Side-chain changes in a minibinder against a Flavobacteriaceae glutaredoxin domain-containing protein

The starting design is an 83-residue helical minibinder that lays its first helix across a stretch of helix and loop on the target, a glutaredoxin domain-containing protein from Flavobacteriaceae. All structures and binding outcomes here are computed predictions, not measurements.

Target sequence: MKKSTAIILFLMLCLGQQLSAQQNQSKTTPVSEKKVMIVYGSDECHHCTDTKKYLKENNIEFVFYDIDKNQEALKEMLFKLKNANISLNNLSIPVIDKQGVIFTNDIPFEAFLKKLN

Starting binder: DEEEEDRLDAYLAAIFFVGRAFKENGVDDDANKKFIVESVMEDYDKNGEFTEKAIKKIVAKLPDGYKGFVKKALKKLADFLNN

Structure prediction before any mutation:
């Protein structure tokens, strides 16, 4: 029942709800085609704070989610990392969603900051 | 389906919380990270949640130097999984 309903619902959502489901998030103000950068991190994380500072200094729009305080943001981050085939085992924050390109603080920090441009 | 999706979410969260705890404490011990994640999932699969009883059992089997930070991480993980 739940398994069959999920599959049928997915297909029906792709056909009918694709027209509405892609509009689903639009009523919560999805931005233009140029998505705002999303930064997943923690207020207690020094590199996360420095990343926010760098983005502000370079006039790059972003949204910050503290994954220690926001369970939905944490779930979103984990889902995006899985879909991007990025290992969670030794993950460094912040995690960046740059217009759908997912990457993490897994290189020297100065080089990481340069990827934000 | 929902049951497979929930289990996947639990597994990813377990890897993340455990991995973060070890990294933040400067400990590189893949065997114990794997043991902890597998133990979390065993409890989750059996009980439909991650229990305080399981936390105590897992922590008891770890080296003394790991017990504090792993216990803290597993309590956070349980809060995430059970809510």
């Amino acid at each position: 029942m739940k398994k069959s309903t999920a599959i049928i619902l997915f297909l029906m959502l792709c056909l009918g709800q694709q027209l509405s489901a892609q509009q689903n998030q639009s009523k919560t103000t999805p931005v233009s085609e140029k998505k705002v950068m999303i930064v997943y991190g923690s207020d207690e994380c020094h590199h996360c704070t420095d990343t926010k500072k760098y983005l502000k200094e370079n006039n790059i729009e972003f949204v910050f989610y503290d994954i220690d305080k926001n369970q939905e943001a944490l779930k979103e981050m984990l889902f995006k990392l899985k879909n991007a085939n990025i290992s969670l085992n030794n993950l460094s924050i912040p995690v960046i969603d740059k217009q759908g390109v997912i990457f993490t603080n897994d290189i020297p920090f100065e080089a990481f900051l340069k990827k934000l441009n | 389906d929902e049951e497979e999706e929930d289990r996947l979410d639990a597994y990813l969260a377990a890897i993340f919380f455990v991995g973060r705890a070890f990294k933040e404490n400067g400990v590189d011990d893949d065997a114990n990270k794997k043991f902890i994640v597998e133990s979390v999932m065993e409890d989750y699969d059996k009980n439909g949640e991650f229990t305080e009883k399981a936390i105590k059992k897992i922590v008891a089997k770890l080296p003394d130097g790991y017990k504090g930070f792993v216990k803290k991480a597993l309590k956070k993980l349980a809060d995430f999984l059970n809510n």

Along binder helix 1, Leu8, Leu12 and Ile15 cover the target's Lys82, Leu88 and Asn89. The binder's Phe16 sits in a hydrophobic patch, with its neighbor Phe17 against target Leu74. Farther along, binder Arg20 pairs with target Asp68, and binder Lys23 meets the loop around target Ser92. Helix 4 contributes Phe80, which rests on the target's helix. Each variant is made from the best design so far and compared with it, and mutations carry forward only when the prediction improves.

The first variant combines Leu12Ala and Phe16Arg in helix 1. The leucine touches target Lys82 and Leu88, and the phenylalanine target Ile67, Leu74, Met77, Leu78 and Leu91. Modeling suggests a large loss of affinity, and the binder can no longer be placed reliably. Putting a charge in a greasy patch while trimming a nearby leucine is probably costly, but the two effects cannot be separated.

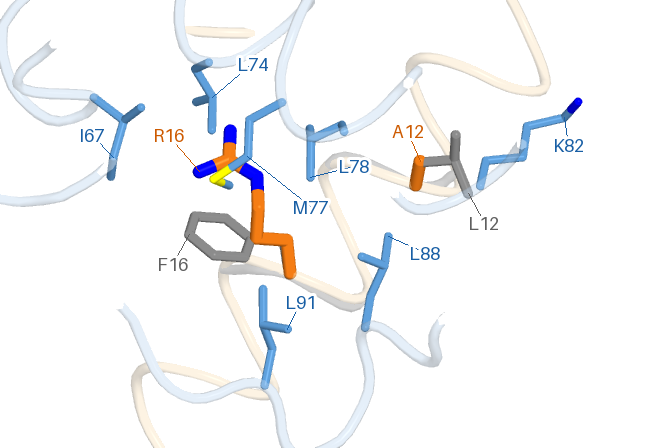
Leu12Ala and Phe16Arg laid onto the earlier design's pose, with old side chains gray, new ones orange and target residues, including Leu74, Leu78 and Leu88, blue. In every panel, a dashed line is a polar contact in that particular model; the text counts only contacts that most of the models share.

Lys23Tyr replaces the helix 1 lysine that lies along target Asn90, Leu91 and Ser92 and hydrogen bonds to the serine. In the prediction, this seems to hurt binding. The tyrosine touches only Ser92, without the hydrogen bond, and a new bond from binder Lys33 to target Asn90 apparently fails to compensate. A rigid ring may follow this loop less well than a flexible lysine.

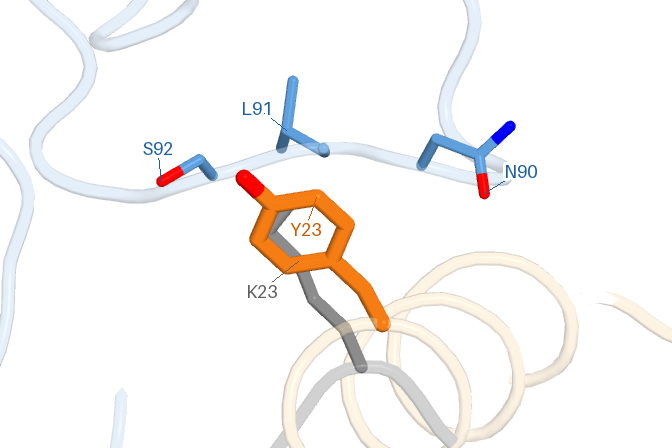
Lys23Tyr with target Asn90, Leu91 and Ser92.

Leu8Ile moves the branch point of a helix 1 side chain that rests on target Lys82. Predicted affinity stands about level with that of the best design so far. The isoleucine only grazes Lys82, while binder Lys33 gains a hydrogen bond to target Asn90 and binder Lys23 leaves target Leu91. Close packing from position 8 looks dispensable.

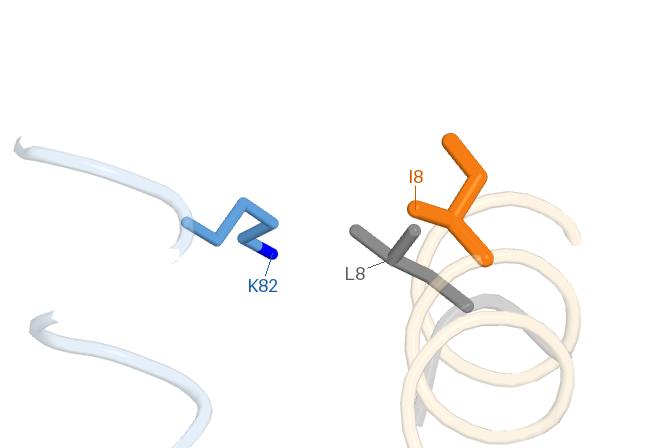
Leu8Ile beside target Lys82.

Ile15Phe puts a ring where helix 1 meets target Leu88 and Asn89. Modeling suggests that the binder retains its affinity. The phenylalanine touches the same residues, so its bulk seems to buy little. New polar links, from binder Asp9, Lys23 and Asp79 to target Lys82, the Asn90 backbone and Gln71 respectively, bring no net gain.

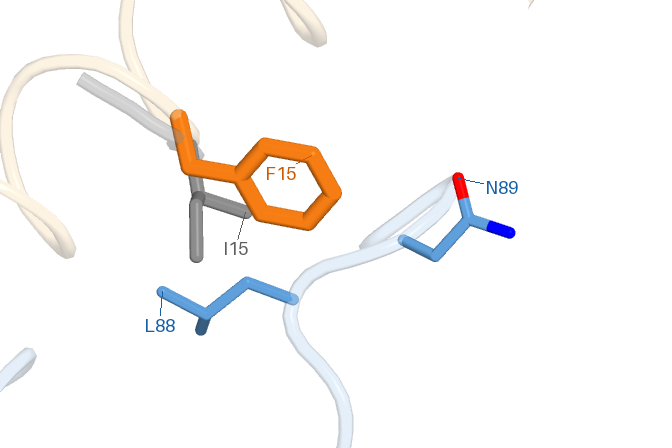
Ile15Phe with target Leu88 and Asn89.

Asn83Ser changes the binder's C-terminal residue, which just brushes target Gln71. The mutation looks neutral for predicted binding. The serine does hydrogen bond to Gln71, but such a bond at a chain end probably does little more than replace one to water.

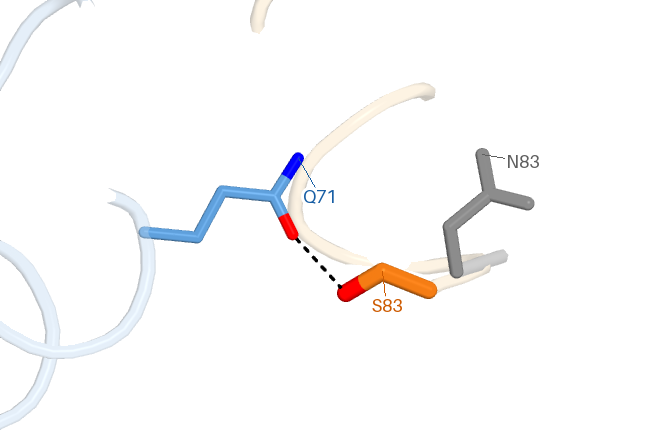
Asn83Ser beside target Gln71.

Gly19Leu adds a side chain where helix 1 makes only glancing contact with target Asn89. Computed affinity falls below that of the best design so far. The leucine reaches target Leu88, so the contacts alone do not explain the loss. Possibly the glycine leaves room that the target loop needs.

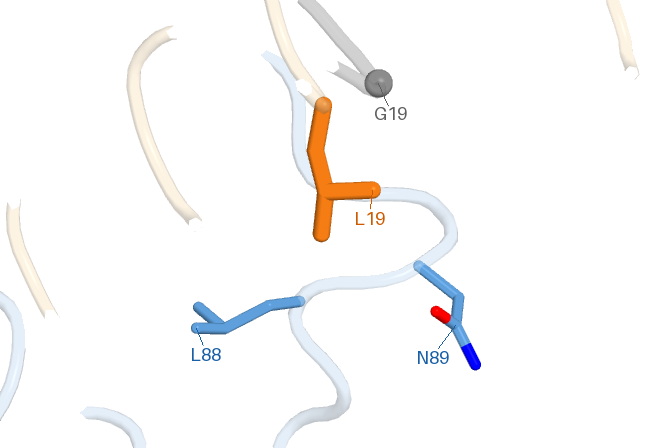
Gly19Leu with target Leu88 and Asn89.

The next variant pairs Leu12Ile in helix 1 with Phe80Trp in helix 4. The leucine contacts target Lys82 and Leu88, and the phenylalanine target Gln71, Leu74 and Lys75. Modeling suggests that the binder loses affinity. The isoleucine trades Lys82 for target Leu78, while the tryptophan keeps the old partners and adds a backbone hydrogen bond to Gln71. Either the beta-branched residue or the larger ring could fit less comfortably, and this variant cannot say which.

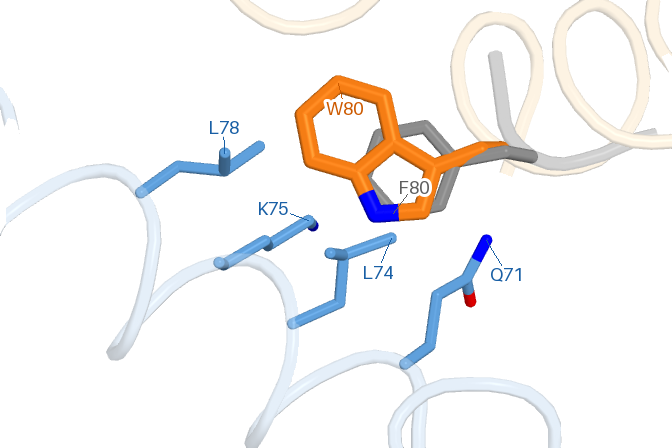
Phe80Trp with target Gln71, Leu74, Lys75 and Leu78.

Arg20Ile replaces the helix 1 arginine that forms a salt bridge with target Asp68. This seems to hurt predicted binding badly. The bridge is gone, and the isoleucine scarcely reaches target Leu91, Ser92 and Ile93. A short hydrocarbon offers nothing to a carboxylate, which likely accounts for the drop.

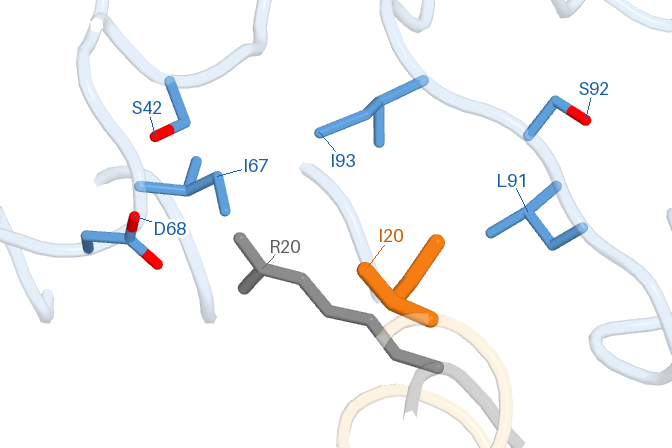
Arg20Ile with target residues including Asp68, Leu91, Ser92 and Ile93.

Arg20Trp exchanges the same partner of target Asp68 for a large aromatic. Predicted affinity stands far below that of the best design so far. The tryptophan settles against target Ile93, and binder Phe80 gains a backbone hydrogen bond to target Gln71, but the salt bridge is again missing. Taken together, the two replacements suggest that bulk cannot stand in for charge here.

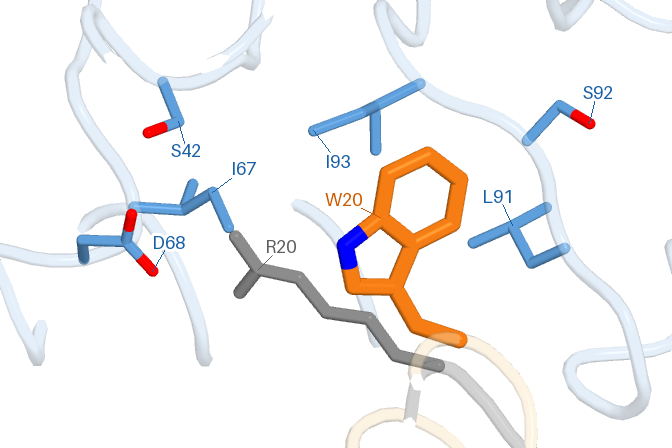
Arg20Trp with target residues including Ile67, Asp68 and Ile93.

Lys23Ser shortens the side chain that runs along target Asn90 and Leu91 and hydrogen bonds to Ser92. Modeling points to a loss of affinity. The new serine hardly reaches target Ser92, though binder Lys33 again bonds to target Asn90. As with tyrosine, what seems to be missing is lysine's long, flexible reach with a donor at the tip.

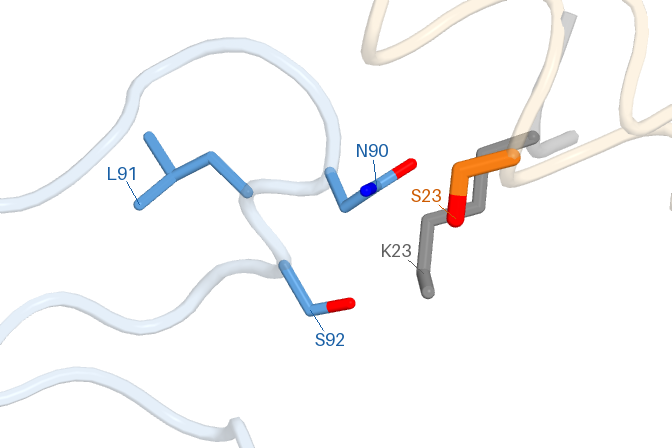
Lys23Ser with target Asn90, Leu91 and Ser92.

Ala13Val enlarges a helix 1 residue that sits at the edge of contact with target Leu78. Predicted binding seems unaffected. The valine now leans on Leu78, but that small addition may be too little to matter, or may be offset by valine's lower helix propensity.

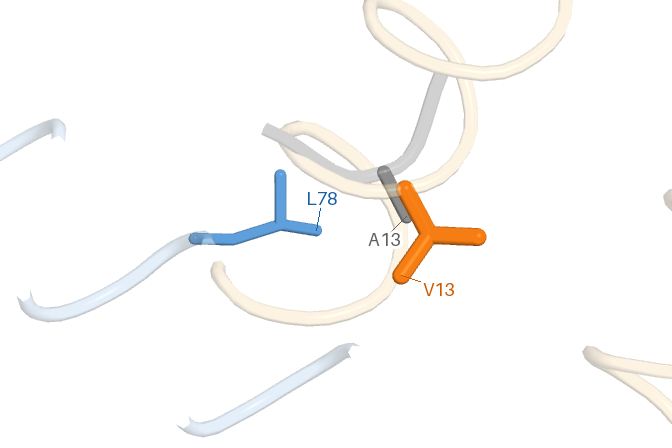
Ala13Val beside target Leu78.

Asn83His returns to the binder's terminal residue and its faint contact with target Gln71. Computed affinity is about level with that of the best design so far. The histidine finds no lasting partner, which fits the idea that this chain end contributes little.

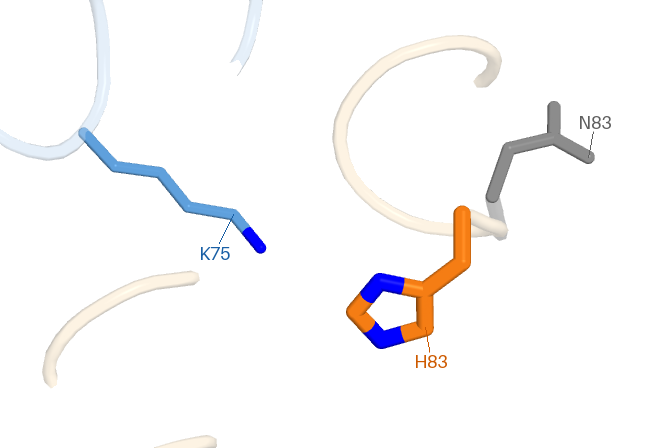
Asn83His with target Lys75.

Ile15Thr puts a smaller, partly polar residue at the helix 1 position facing target Leu88 and Asn89. Modeling suggests that the binder gains affinity, and this becomes the best design so far. The threonine touches the same residues, so the contacts offer no clear reason. Since phenylalanine changes little here, a hydroxyl may simply suit the edge of a partly polar loop better than more hydrocarbon does.

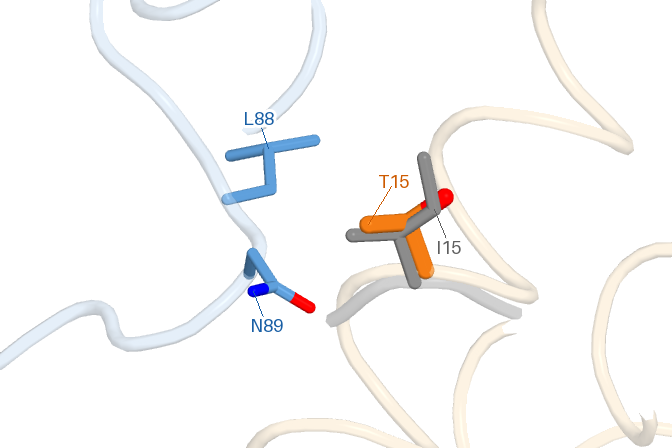
Ile15Thr with target Leu88 and Asn89.

With Thr15 in place, Ala13Met lengthens the helix 1 alanine that skims target Leu78. This seems to help predicted binding, and the mutation is kept. The methionine spreads over target Leu74, Lys75 and Leu78, probably because an unbranched chain reaches surface that valine cannot. The helix 4 contacts change too and may contribute: binder Lys76 and Phe80 now touch target Asp68, and Phe80 gives up target Lys75 while gaining a backbone hydrogen bond to target Gln71.

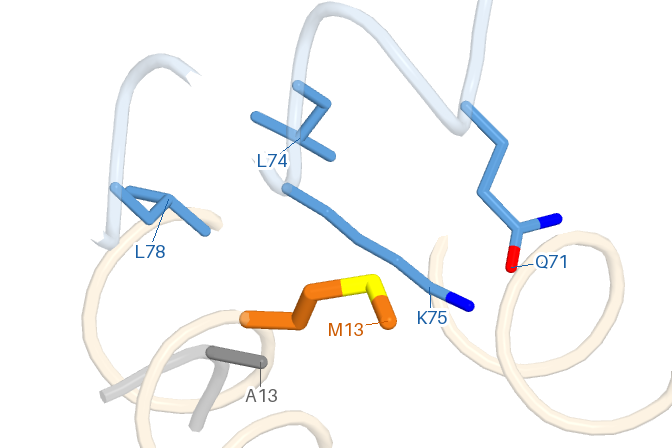
Ala13Met with target Gln71, Leu74, Lys75 and Leu78.

Asp9Leu and Leu81Ile come together. The aspartate, in helix 1, lightly brushes target Lys75, and the leucine, in helix 4, has no persistent target contact. Predicted affinity stands above that of the best design so far, and both mutations carry forward. Binder Leu9 lies against target Lys75 and Phe79, and binder Leu8 and Leu12 also meet that ring, while Ile81 stays off the interface. The extended hydrophobic patch is the likelier explanation, though neither mutation is tested alone.

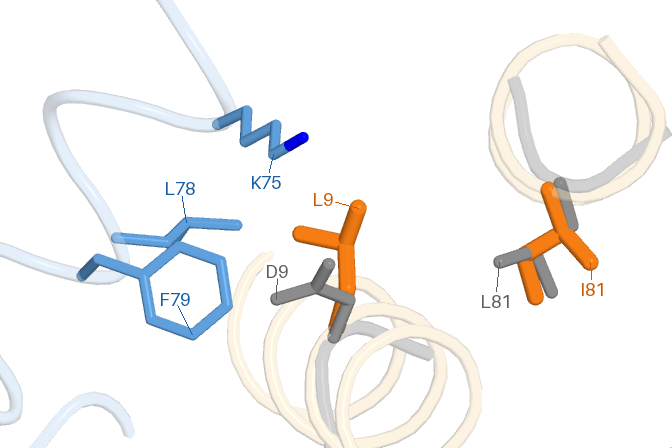
Asp9Leu and Leu81Ile, the old binder laid onto the new pose, with target Lys75, Leu78 and Phe79.

Phe80Asn replaces the helix 4 ring, whose residue now contacts target Asp68, Gln71 and Leu74 and makes a backbone hydrogen bond to Gln71. Modeling suggests that affinity is retained, so the phenylalanine stays. The asparagine keeps the backbone bond and the Leu74 contact, and binder Thr15 picks up target Asn89, a contact that comes and goes. The ring itself appears unnecessary in this setting.

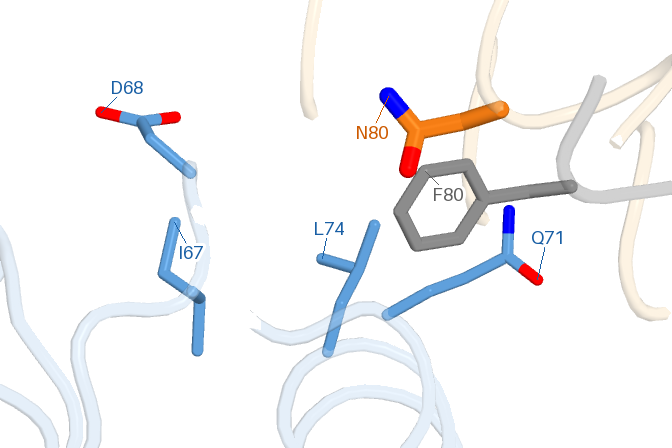
Phe80Asn with target Ile67, Asp68, Gln71 and Leu74.

Tyr11Lys alters a helix 1 residue with no regular partner on the target. In the model it seems neutral for binding. The lysine finds no partner either, presumably because this position points away from the interface.

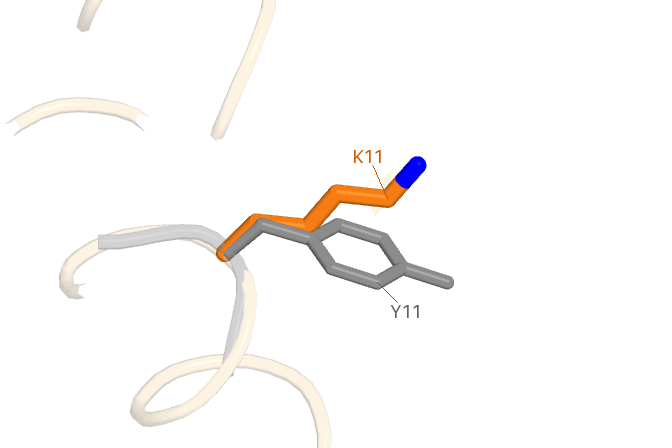
Tyr11Lys, with no target residue near enough to draw.

Phe16Val shrinks the helix 1 residue now surrounded by target Ile67, Leu74, Met77, Leu78, Leu91 and Ile93. Predicted affinity drops far below that of the best design so far. The valine touches only target Leu78, Leu88 and Leu91. Binder Met13 also loses target Leu78, and binder Lys33 and Phe80 lose their hydrogen bonds to target Asn89 and Gln71. The ring probably seats the whole binder, consistent with the earlier loss in the variant carrying arginine here.

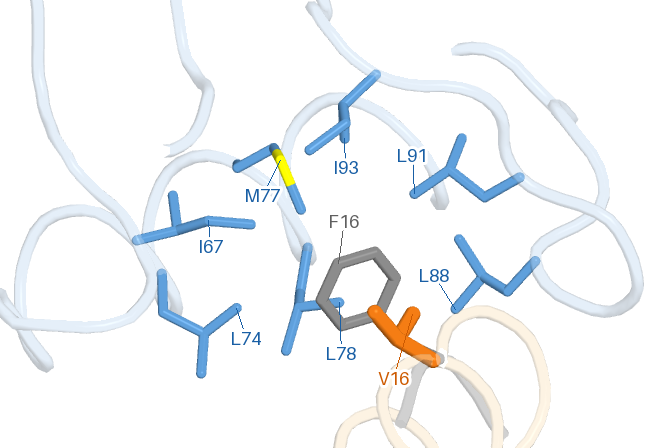
Phe16Val with target residues including Ile67, Leu74, Met77, Leu78 and Leu91.

The best design overall carries Asp9Leu, Ala13Met, Ile15Thr and Leu81Ile. Its predicted binding is far better than that of the start, and its interface is modeled with confidence.

Final binder: DEEEEDRLLAYLMATFFVGRAFKENGVDDDANKKFIVESVMEDYDKNGEFTEKAIKKIVAKLPDGYKGFVKKALKKLADFINN

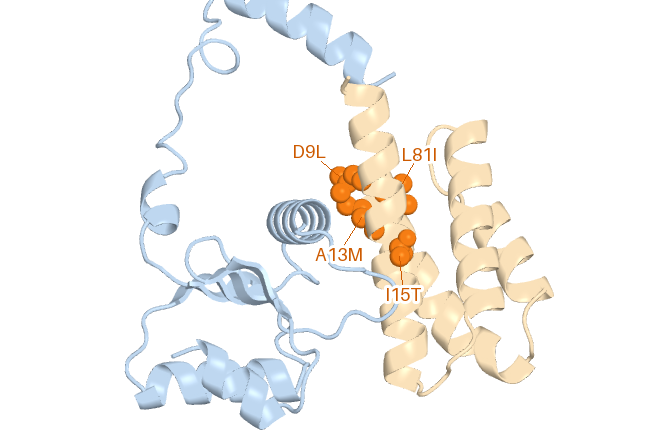
The whole final complex, with the target pale blue, the binder pale orange and side chains that differ from the start as orange spheres.

The predictions favor a binder whose first helix carries the interface, with a large aromatic at position 16 filling the patch around target Leu74, Met77, Leu78 and Leu91. Beside it they favor arginine at 20 for target Asp68 and lysine at 23 for the loop at target Asn90 and Ser92. A long, flexible hydrophobic residue suits position 13, a small polar one suits 15, and leucines at 9 and 12 appear to suit the surface around target Phe79. Binder positions 8, 11 and 83 tolerate the changes tried, and 80 accepts asparagine. The predictions argue against shrinking Phe16, trading Arg20 for a hydrophobic residue, putting a short or aromatic side chain at 23 and adding bulk at Gly19, as well as against the pairings of Leu12Ala with Phe16Arg and Leu12Ile with Phe80Trp.